# Side-chain recognition between a minibinder and an archaeal RNA-binding protein

The target is an RNA-binding protein, or possibly one domain of it, from a Candidatus Methanomethylophilaceae archaeon.

Target sequence: MKGLKDDVKEVSEALAEAEKKRELALAESRKIIRLSKNAIHAIHVGSDPSEIMKEMEENLDAMASKLSEDMLLSGPAADAMMEFTEAELLYDVIEDARLRSPEELNVTPQAWIMGLADTVGEIRRVIVGSLMDGDRKRAKALFAAMEDIAEEILMFDVPDAVIPLRRKQDIVRGIVEKTRSDMLNASLR

Starting binder sequence: RRDRARRNFRYQLAFFRELLAYSDDFDRAVRIAYRFLAAFRRAYPDLYGPARDYLEREIARFRARRR

Folding the sequences together gives this model.
Amino acid sequence: MKGLKDDVKEVSEALAEAEKKRELALAESRKIIRLSKNAIHAIHVGSDPSEIMKEMEENLDAMASKLSEDMLLSGPAADAMMEFTEAELLYDVIEDARLRSPEELNVTPQAWIMGLADTVGEIRRVIVGSLMDGDRKRAKALFAAMEDIAEEILMFDVPDAVIPLRRKQDIVRGIVEKTRSDMLNASLR
Amino acid sequence: RRDRARRNFRYQLAFFRELLAYSDDFDRAVRIAYRFLAAFRRAYPDLYGPARDYLEREIARFRARRR
Repeated sequence: MKGLKDDVKEVSEALAEAEKKRELALAESRKIIRLSKNAIHAIHVGSDPSEIMKEMEENLDAMASKLSEDMLLSGPAADAMMEFTEAELLYDVIEDARLRSPEELNVTPQAWIMGLADTVGEIRRVIVGSLMDGDRKRAKALFAAMEDIAEEILMFDVPDAVIPLRRKQDIVRGIVEKTRSDMLNASLR
Repeated sequence: RRDRARRNFRYQLAFFRELLAYSDDFDRAVRIAYRFLAAFRRAYPDLYGPARDYLEREIARFRARRR
């Protein structure tokens, strides 16, 4: 049975290495998600998110370079990429900038589209705030951007196993209708 | 960096395969794929040609299977 002992040792070492990578993925993902939520909060309270966004971009690039493609396509790293995308694209919308692509953000296309869908809710939050402030011009511009984003999200017709988007599409559809009603009500005043 | 470019290229190719293989509306999937290719071209112009060539081969392959 010579070689069986070496084979068992080799498998044991591979399992230990896989567990180490999984724990790294969890730790990096939690940090990116926390930074992304902090950036979204900063945007909503009118604080400058630039330093938070720089840190989350550095952490995302570090995570992407350390983890395998399989680990980046699913699980906690994919969740982190999705939250990261939401924060970055919300900032692009608020700044009336071109939406950055998945490649520019260094995220998978799957995480990008899911994060974009989640951005719609954050845009609504800014629109409602603008209407409360009486800034109808800003609210109209943001609502037009919301409608364009929603059209793109609602275009996808793939199984949830590929991109788990169906629930998000339902939410996006509802948010657009609710925001349209808010825009109409504001115009009647 | 070159590592980032190669990683994003592989992401894009995998996305094309999944989109074309699993979409119920193939013509819509093709339109979506070309929109992502256009964004990819802006980020990685040197890799646009290979990405486009891959997409067009996969479109032809999946069309032949549907007929």

All structures and binding effects here are model predictions, and experiments might show something different.

## 1. R28H

Relative to the starting binder, R28H makes the predicted interaction much stronger. The arginine, in the binder's second helix, rests against target M155. Histidine instead hydrogen-bonds to the backbone of target M155 and D157 and lies against D157, suggesting that a compact polar ring suits the entrance to this target loop. The gain comes even though binder R4 loses its hydrogen bonds to the target backbone. This candidate becomes the running best.

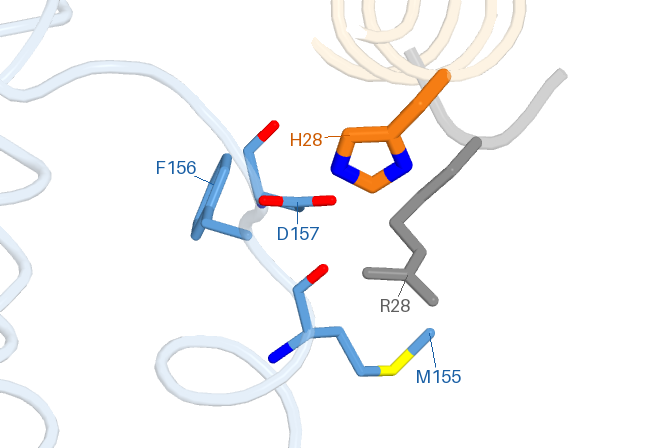
R28H beside target M155, F156 and D157, with the old side chain gray, the new one orange and target residues blue. Throughout, dashed lines are the polar contacts of just the one model drawn; a bond that most other predictions lack is treated as absent in the text.

## 2. E18F

Introducing E18F sharply decreases predicted affinity. The glutamate, in the binder's first helix, only grazes target V162, and with phenylalanine the binder cannot be placed reliably. A bulky, rigid ring may be hard to accommodate here, but there are no dependable contacts to confirm it. E18 stays.

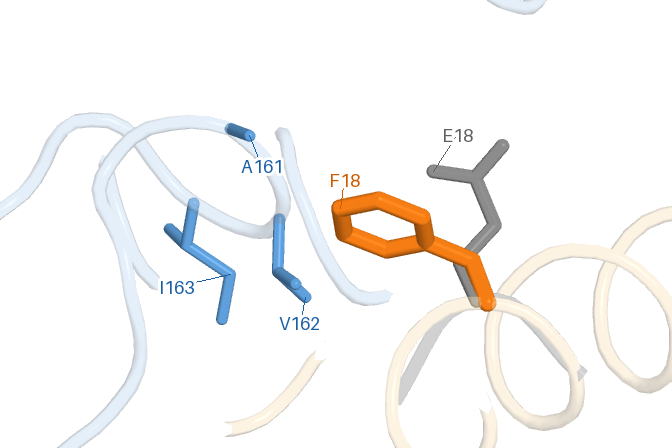
E18F, laid onto the earlier design's pose, near target A161, V162 and I163.

## 3. S23L

The effect of S23L on modelled binding is a large reduction. This serine, in the loop joining the binder's helices, brushes target V158, P159 and V162. Those nonpolar neighbors might seem to suit leucine, yet the candidate has no trustworthy bound arrangement. The loop may need a small or polar residue here, and serine is retained.

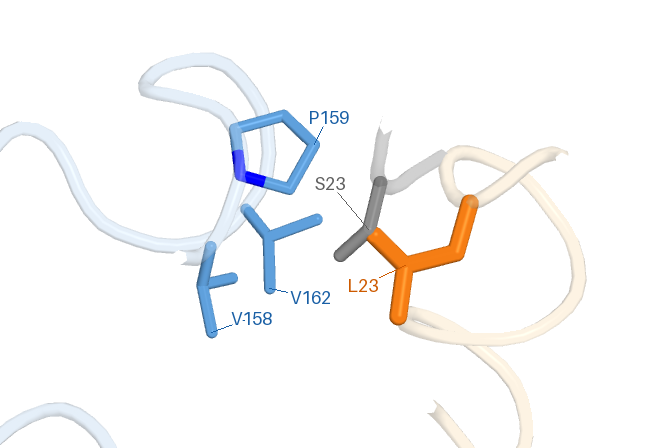
S23L near target V158, P159 and V162.

## 4. Y22H and A39S

Together, Y22H and A39S make the computed interaction stronger than that of the running best. At the end of the binder's first helix, histidine settles against target V162, which tyrosine hardly reaches. In the second helix, serine adds a hydroxyl that hydrogen-bonds to target E103, where alanine makes only glancing contact. Either mutation could account for the gain, and both are carried forward.

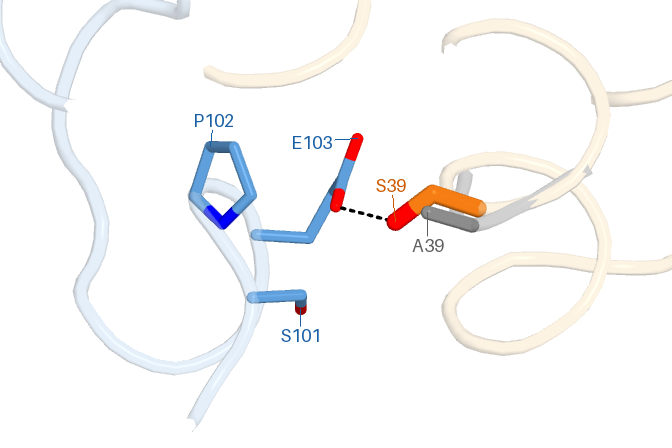
A39S beside target S101, P102 and E103.

## 5. D24R

Placing D24R in the binder's loop lowers its expected affinity. Aspartate skims target P159, whereas arginine engages target D157 through a salt bridge, packing and a backbone-to-backbone hydrogen bond. These favorable-looking contacts do not explain the decline. Shifts elsewhere may matter, including the separation of binder R7 from target A64 and of binder Y11 from target V107. The mutation is dropped.

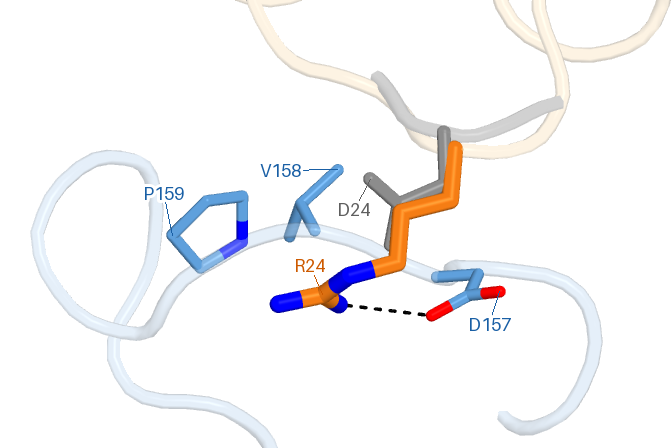
D24R near target D157, V158 and P159, with the old binder laid onto the new pose.

## 6. I32A

Judged against the running best, I32A brings a large reduction in predicted binding. Isoleucine extends from the binder's second helix onto target F156, and the alanine candidate has no reliable placement. Trimming the side chain to a methyl group probably removes hydrophobic packing that helps seat the helix. I32 stays.

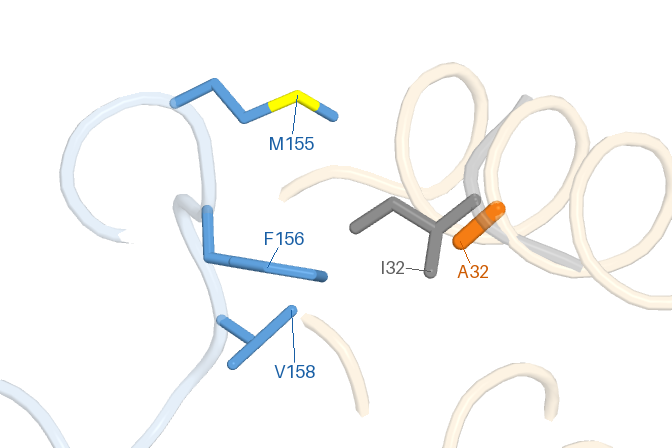
I32A, laid onto the earlier design's pose, near target M155, F156 and V158.

## 7. Q12L

Relative to the running best, Q12L strengthens the modelled interaction. Glutamine in the binder's first helix hydrogen-bonds to target E103, while leucine has no persistent target contact, so the local change does not explain the gain. A new salt bridge between binder R17 and target E69 suggests an indirect effect, perhaps helped by leucine's preference for helices. The mutation is kept.

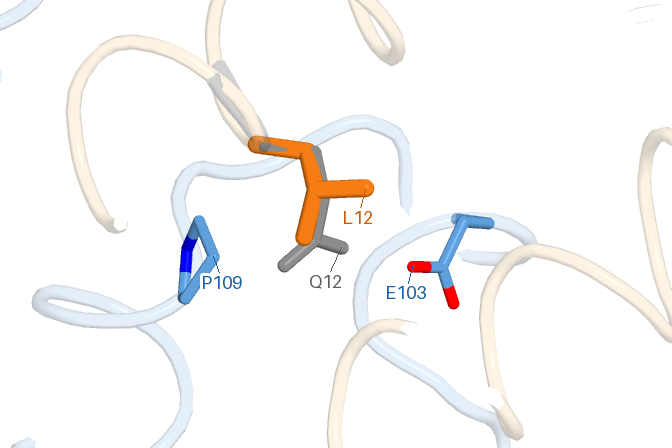
Q12L near target E103 and P109.

## 8. D3E and Y11L

Introducing D3E and Y11L into the binder's first helix decreases predicted affinity. Neither acid at position 3 holds a target contact. Tyrosine 11 nestles among target L72, M81, V107 and T108; leucine keeps only T108 of these and meets target E69 and L73 instead. That exchange is the likelier cause, although this candidate cannot separate the mutations. Neither is kept.

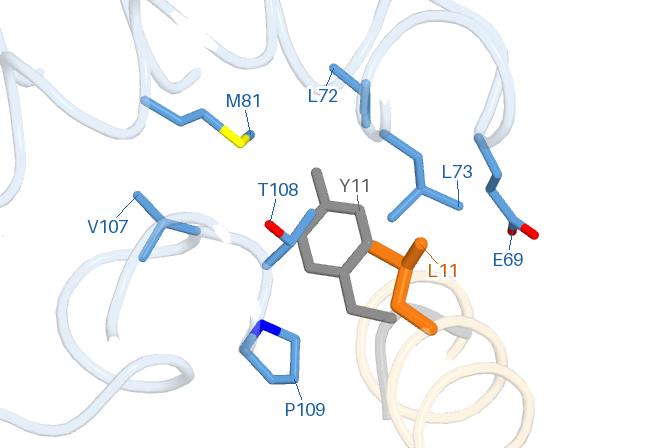
Y11L among target E69, L72, L73, M81, V107 and T108.

## 9. N8Q and Y11L

The combined effect of N8Q and Y11L on computed binding is a reduction. In the binder's first helix, glutamine 8 preserves asparagine's hydrogen bond to target N106 but leans on N106 instead of target E103. Leucine 11 again gives up target L72, M81 and V107. The shared mutation casts suspicion on Y11L, and the running best stands.

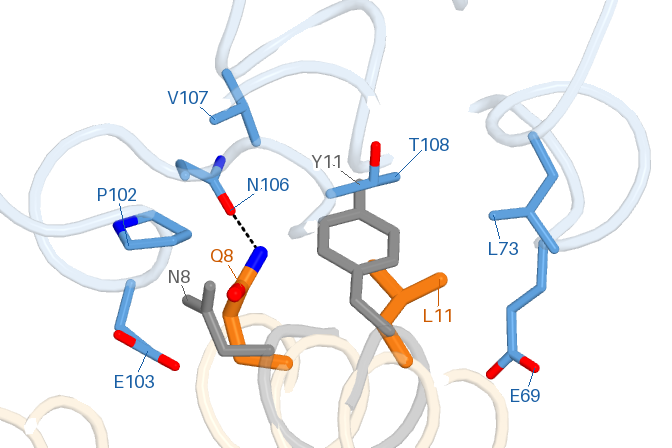
N8Q and Y11L near target E69, L73, E103, N106, V107 and T108.

## 10. Y11L

On its own, Y11L makes the predicted interaction weaker than that of the running best. The same exchange of neighbors recurs, and binder R7 again loses its salt bridge to target D61. Hydrophobicity alone appears insufficient: tyrosine's long, flat side chain probably reaches a surface around target L72, M81 and V107 that leucine cannot cover. Y11 stays.

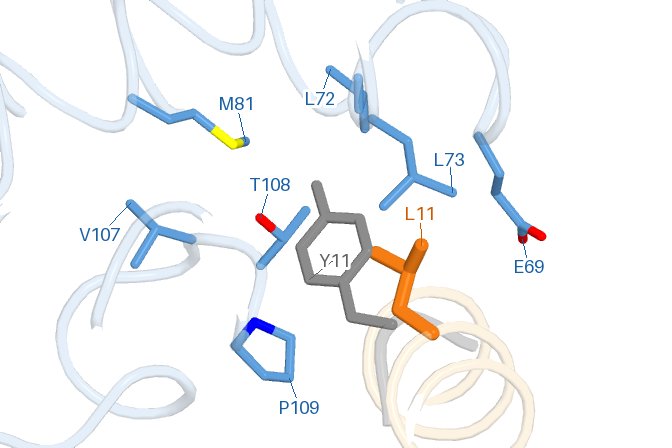
Y11L among target E69, L72, L73, M81, V107 and T108.

## 11. A14I

Introducing A14I leaves expected affinity about the same. In the binder's first helix, isoleucine keeps alanine's contact with target L73 and also reaches target E69. Meanwhile E69 switches its salt bridge from binder R17 to R10, so gains and losses may cancel. Alanine is retained.

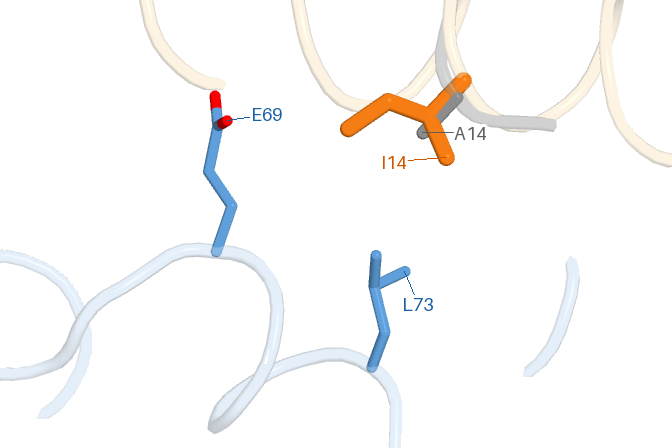
A14I beside target E69 and L73.

## 12. D24R

The effect of D24R on modelled binding, now in a binder carrying Q12L, is neutral. Both loop residues merely skim target P159, and the salt bridge to target D157 seen in candidate 5 does not form. Arginine offers no predicted advantage in either background, so D24 stays.

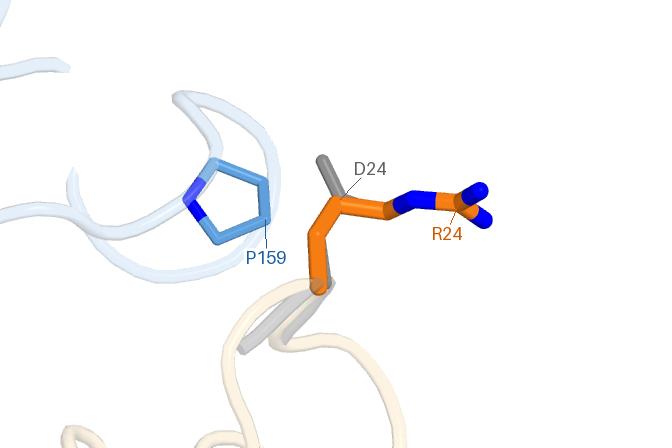
D24R near target P159.

## 13. D3E

D3E alone makes the predicted interaction neither stronger nor weaker. Near the start of the binder's first helix, it preserves the charge, and neither side chain engages the target consistently. This supports Y11L as the source of the decline in candidate 8. The running best is unchanged.

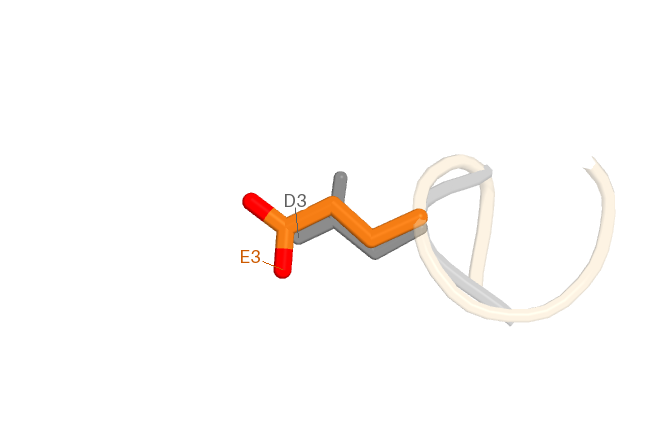
D3E, with no target residue close enough to be drawn.

## 14. Y34R

Placing Y34R in the binder's second helix leaves computed affinity essentially unchanged. Neither residue makes lasting contact with the target, which probably explains why a charged chain can replace an aromatic ring. The mutation is not adopted.

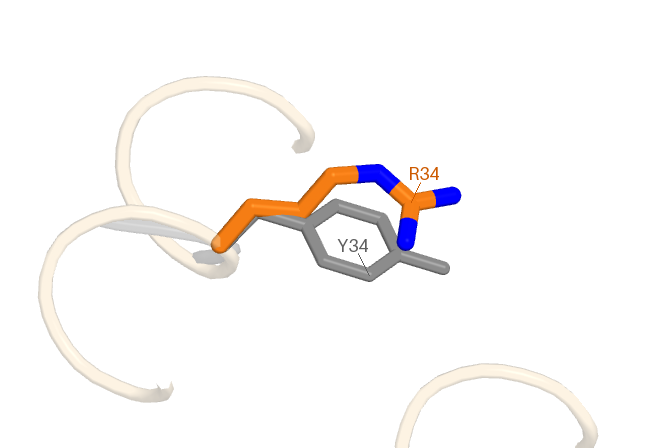
Y34R, with no target residue close enough to be drawn.

## 15. H28R

Judged against the running best, the reversion H28R brings a reduction in predicted binding. Arginine still lies against target D157 and hydrogen-bonds to the backbone of target M155, but lacks histidine's bond to the D157 backbone. As in candidate 1, engaging both backbone sites appears to be the advantage. H28 stays.

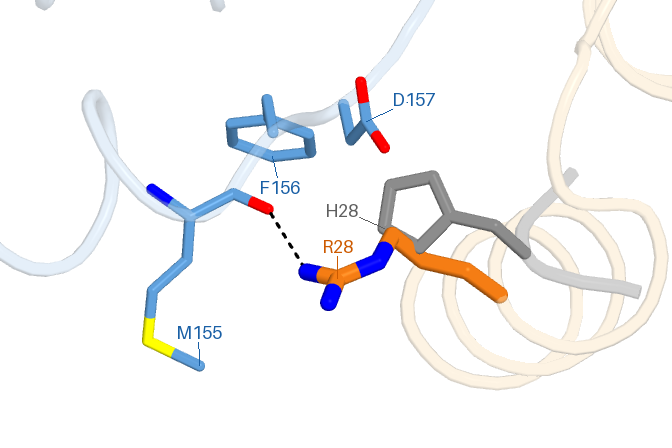
H28R beside target M155, F156 and D157.

## 16. E18M

Relative to the running best, E18M leaves the modelled interaction about as strong. Methionine grazes target A161 and V162, adding little to glutamate's faint contact. The negative charge thus seems dispensable, and phenylalanine's difficulty in candidate 2 more likely reflects its shape. Glutamate is retained.

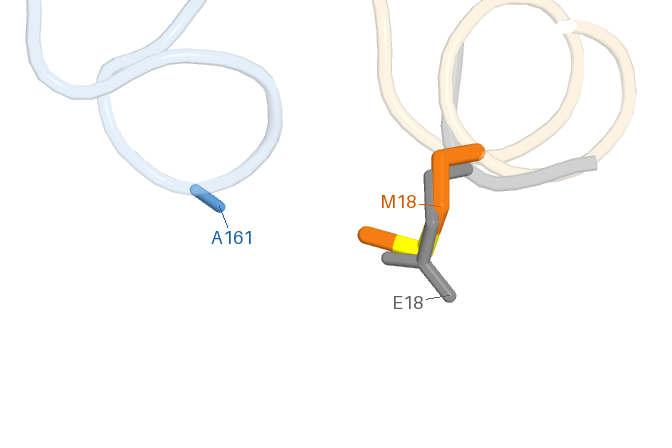
E18M near target A161.

## 17. R4H

Introducing R4H into the binder's first helix has no clear effect on predicted affinity. Arginine's salt bridge to target D61 becomes a histidine hydrogen bond, and both residues rest against target N106. One polar link apparently substitutes for the other. R4 stays.

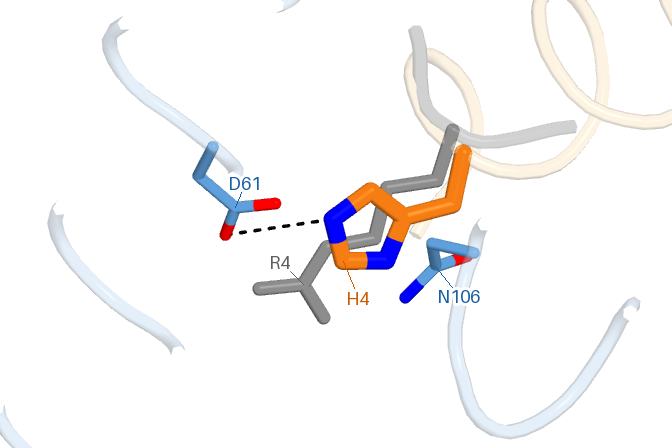
R4H beside target D61 and N106.

## The resulting binder and the target's preferences

The best design overall is candidate 7, which carries Q12L, Y22H, R28H and A39S and is predicted to bind much more strongly than the starting binder.

Final binder sequence: RRDRARRNFRYLLAFFRELLAHSDDFDHAVRIAYRFLASFRRAYPDLYGPARDYLEREIARFRARRR

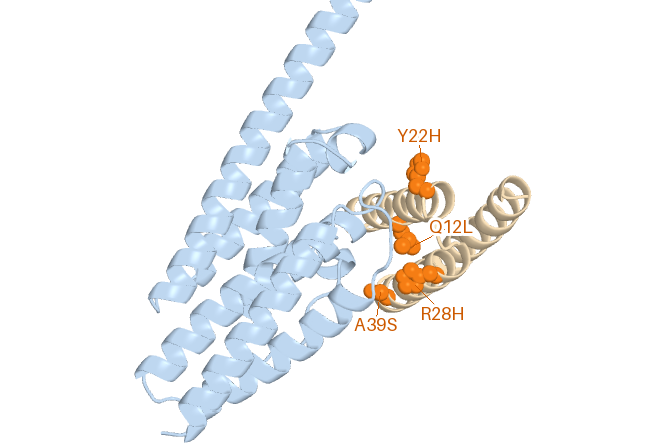
The final complex, with the target pale blue, the binder pale orange and side chains that differ from the start as orange spheres.

The predictions favor a well-fitted hydrophobic center. Binder position 11 does better with tyrosine than leucine against target L72, M81, V107 and T108, and position 32 does far better with isoleucine than alanine against target F156. Binder F15 and F36 add aromatic packing around target P109, although neither is varied here.

Around this center, the predictions favor precisely placed polar groups, above all histidine at binder position 28, bonded to the backbone of target M155 and D157. Binder H22 and S39 are favored as a pair, with the serine bonding to target E103, and leucine at position 12 seems to help indirectly. In the final model, binder R4 and R7 form salt bridges with target D61, binder R17 with target E69, and binder R35 with target E152.

The changes to avoid, by these predictions, are shrinking binder residues 11 or 32, restoring arginine at 28, and placing phenylalanine at 18 or leucine at 23, where faint contact does not mean freedom to mutate. The single mutations at positions 3, 4, 14 and 34 are tolerated without gain, and arginine at 24 does not help even when it forms a salt bridge.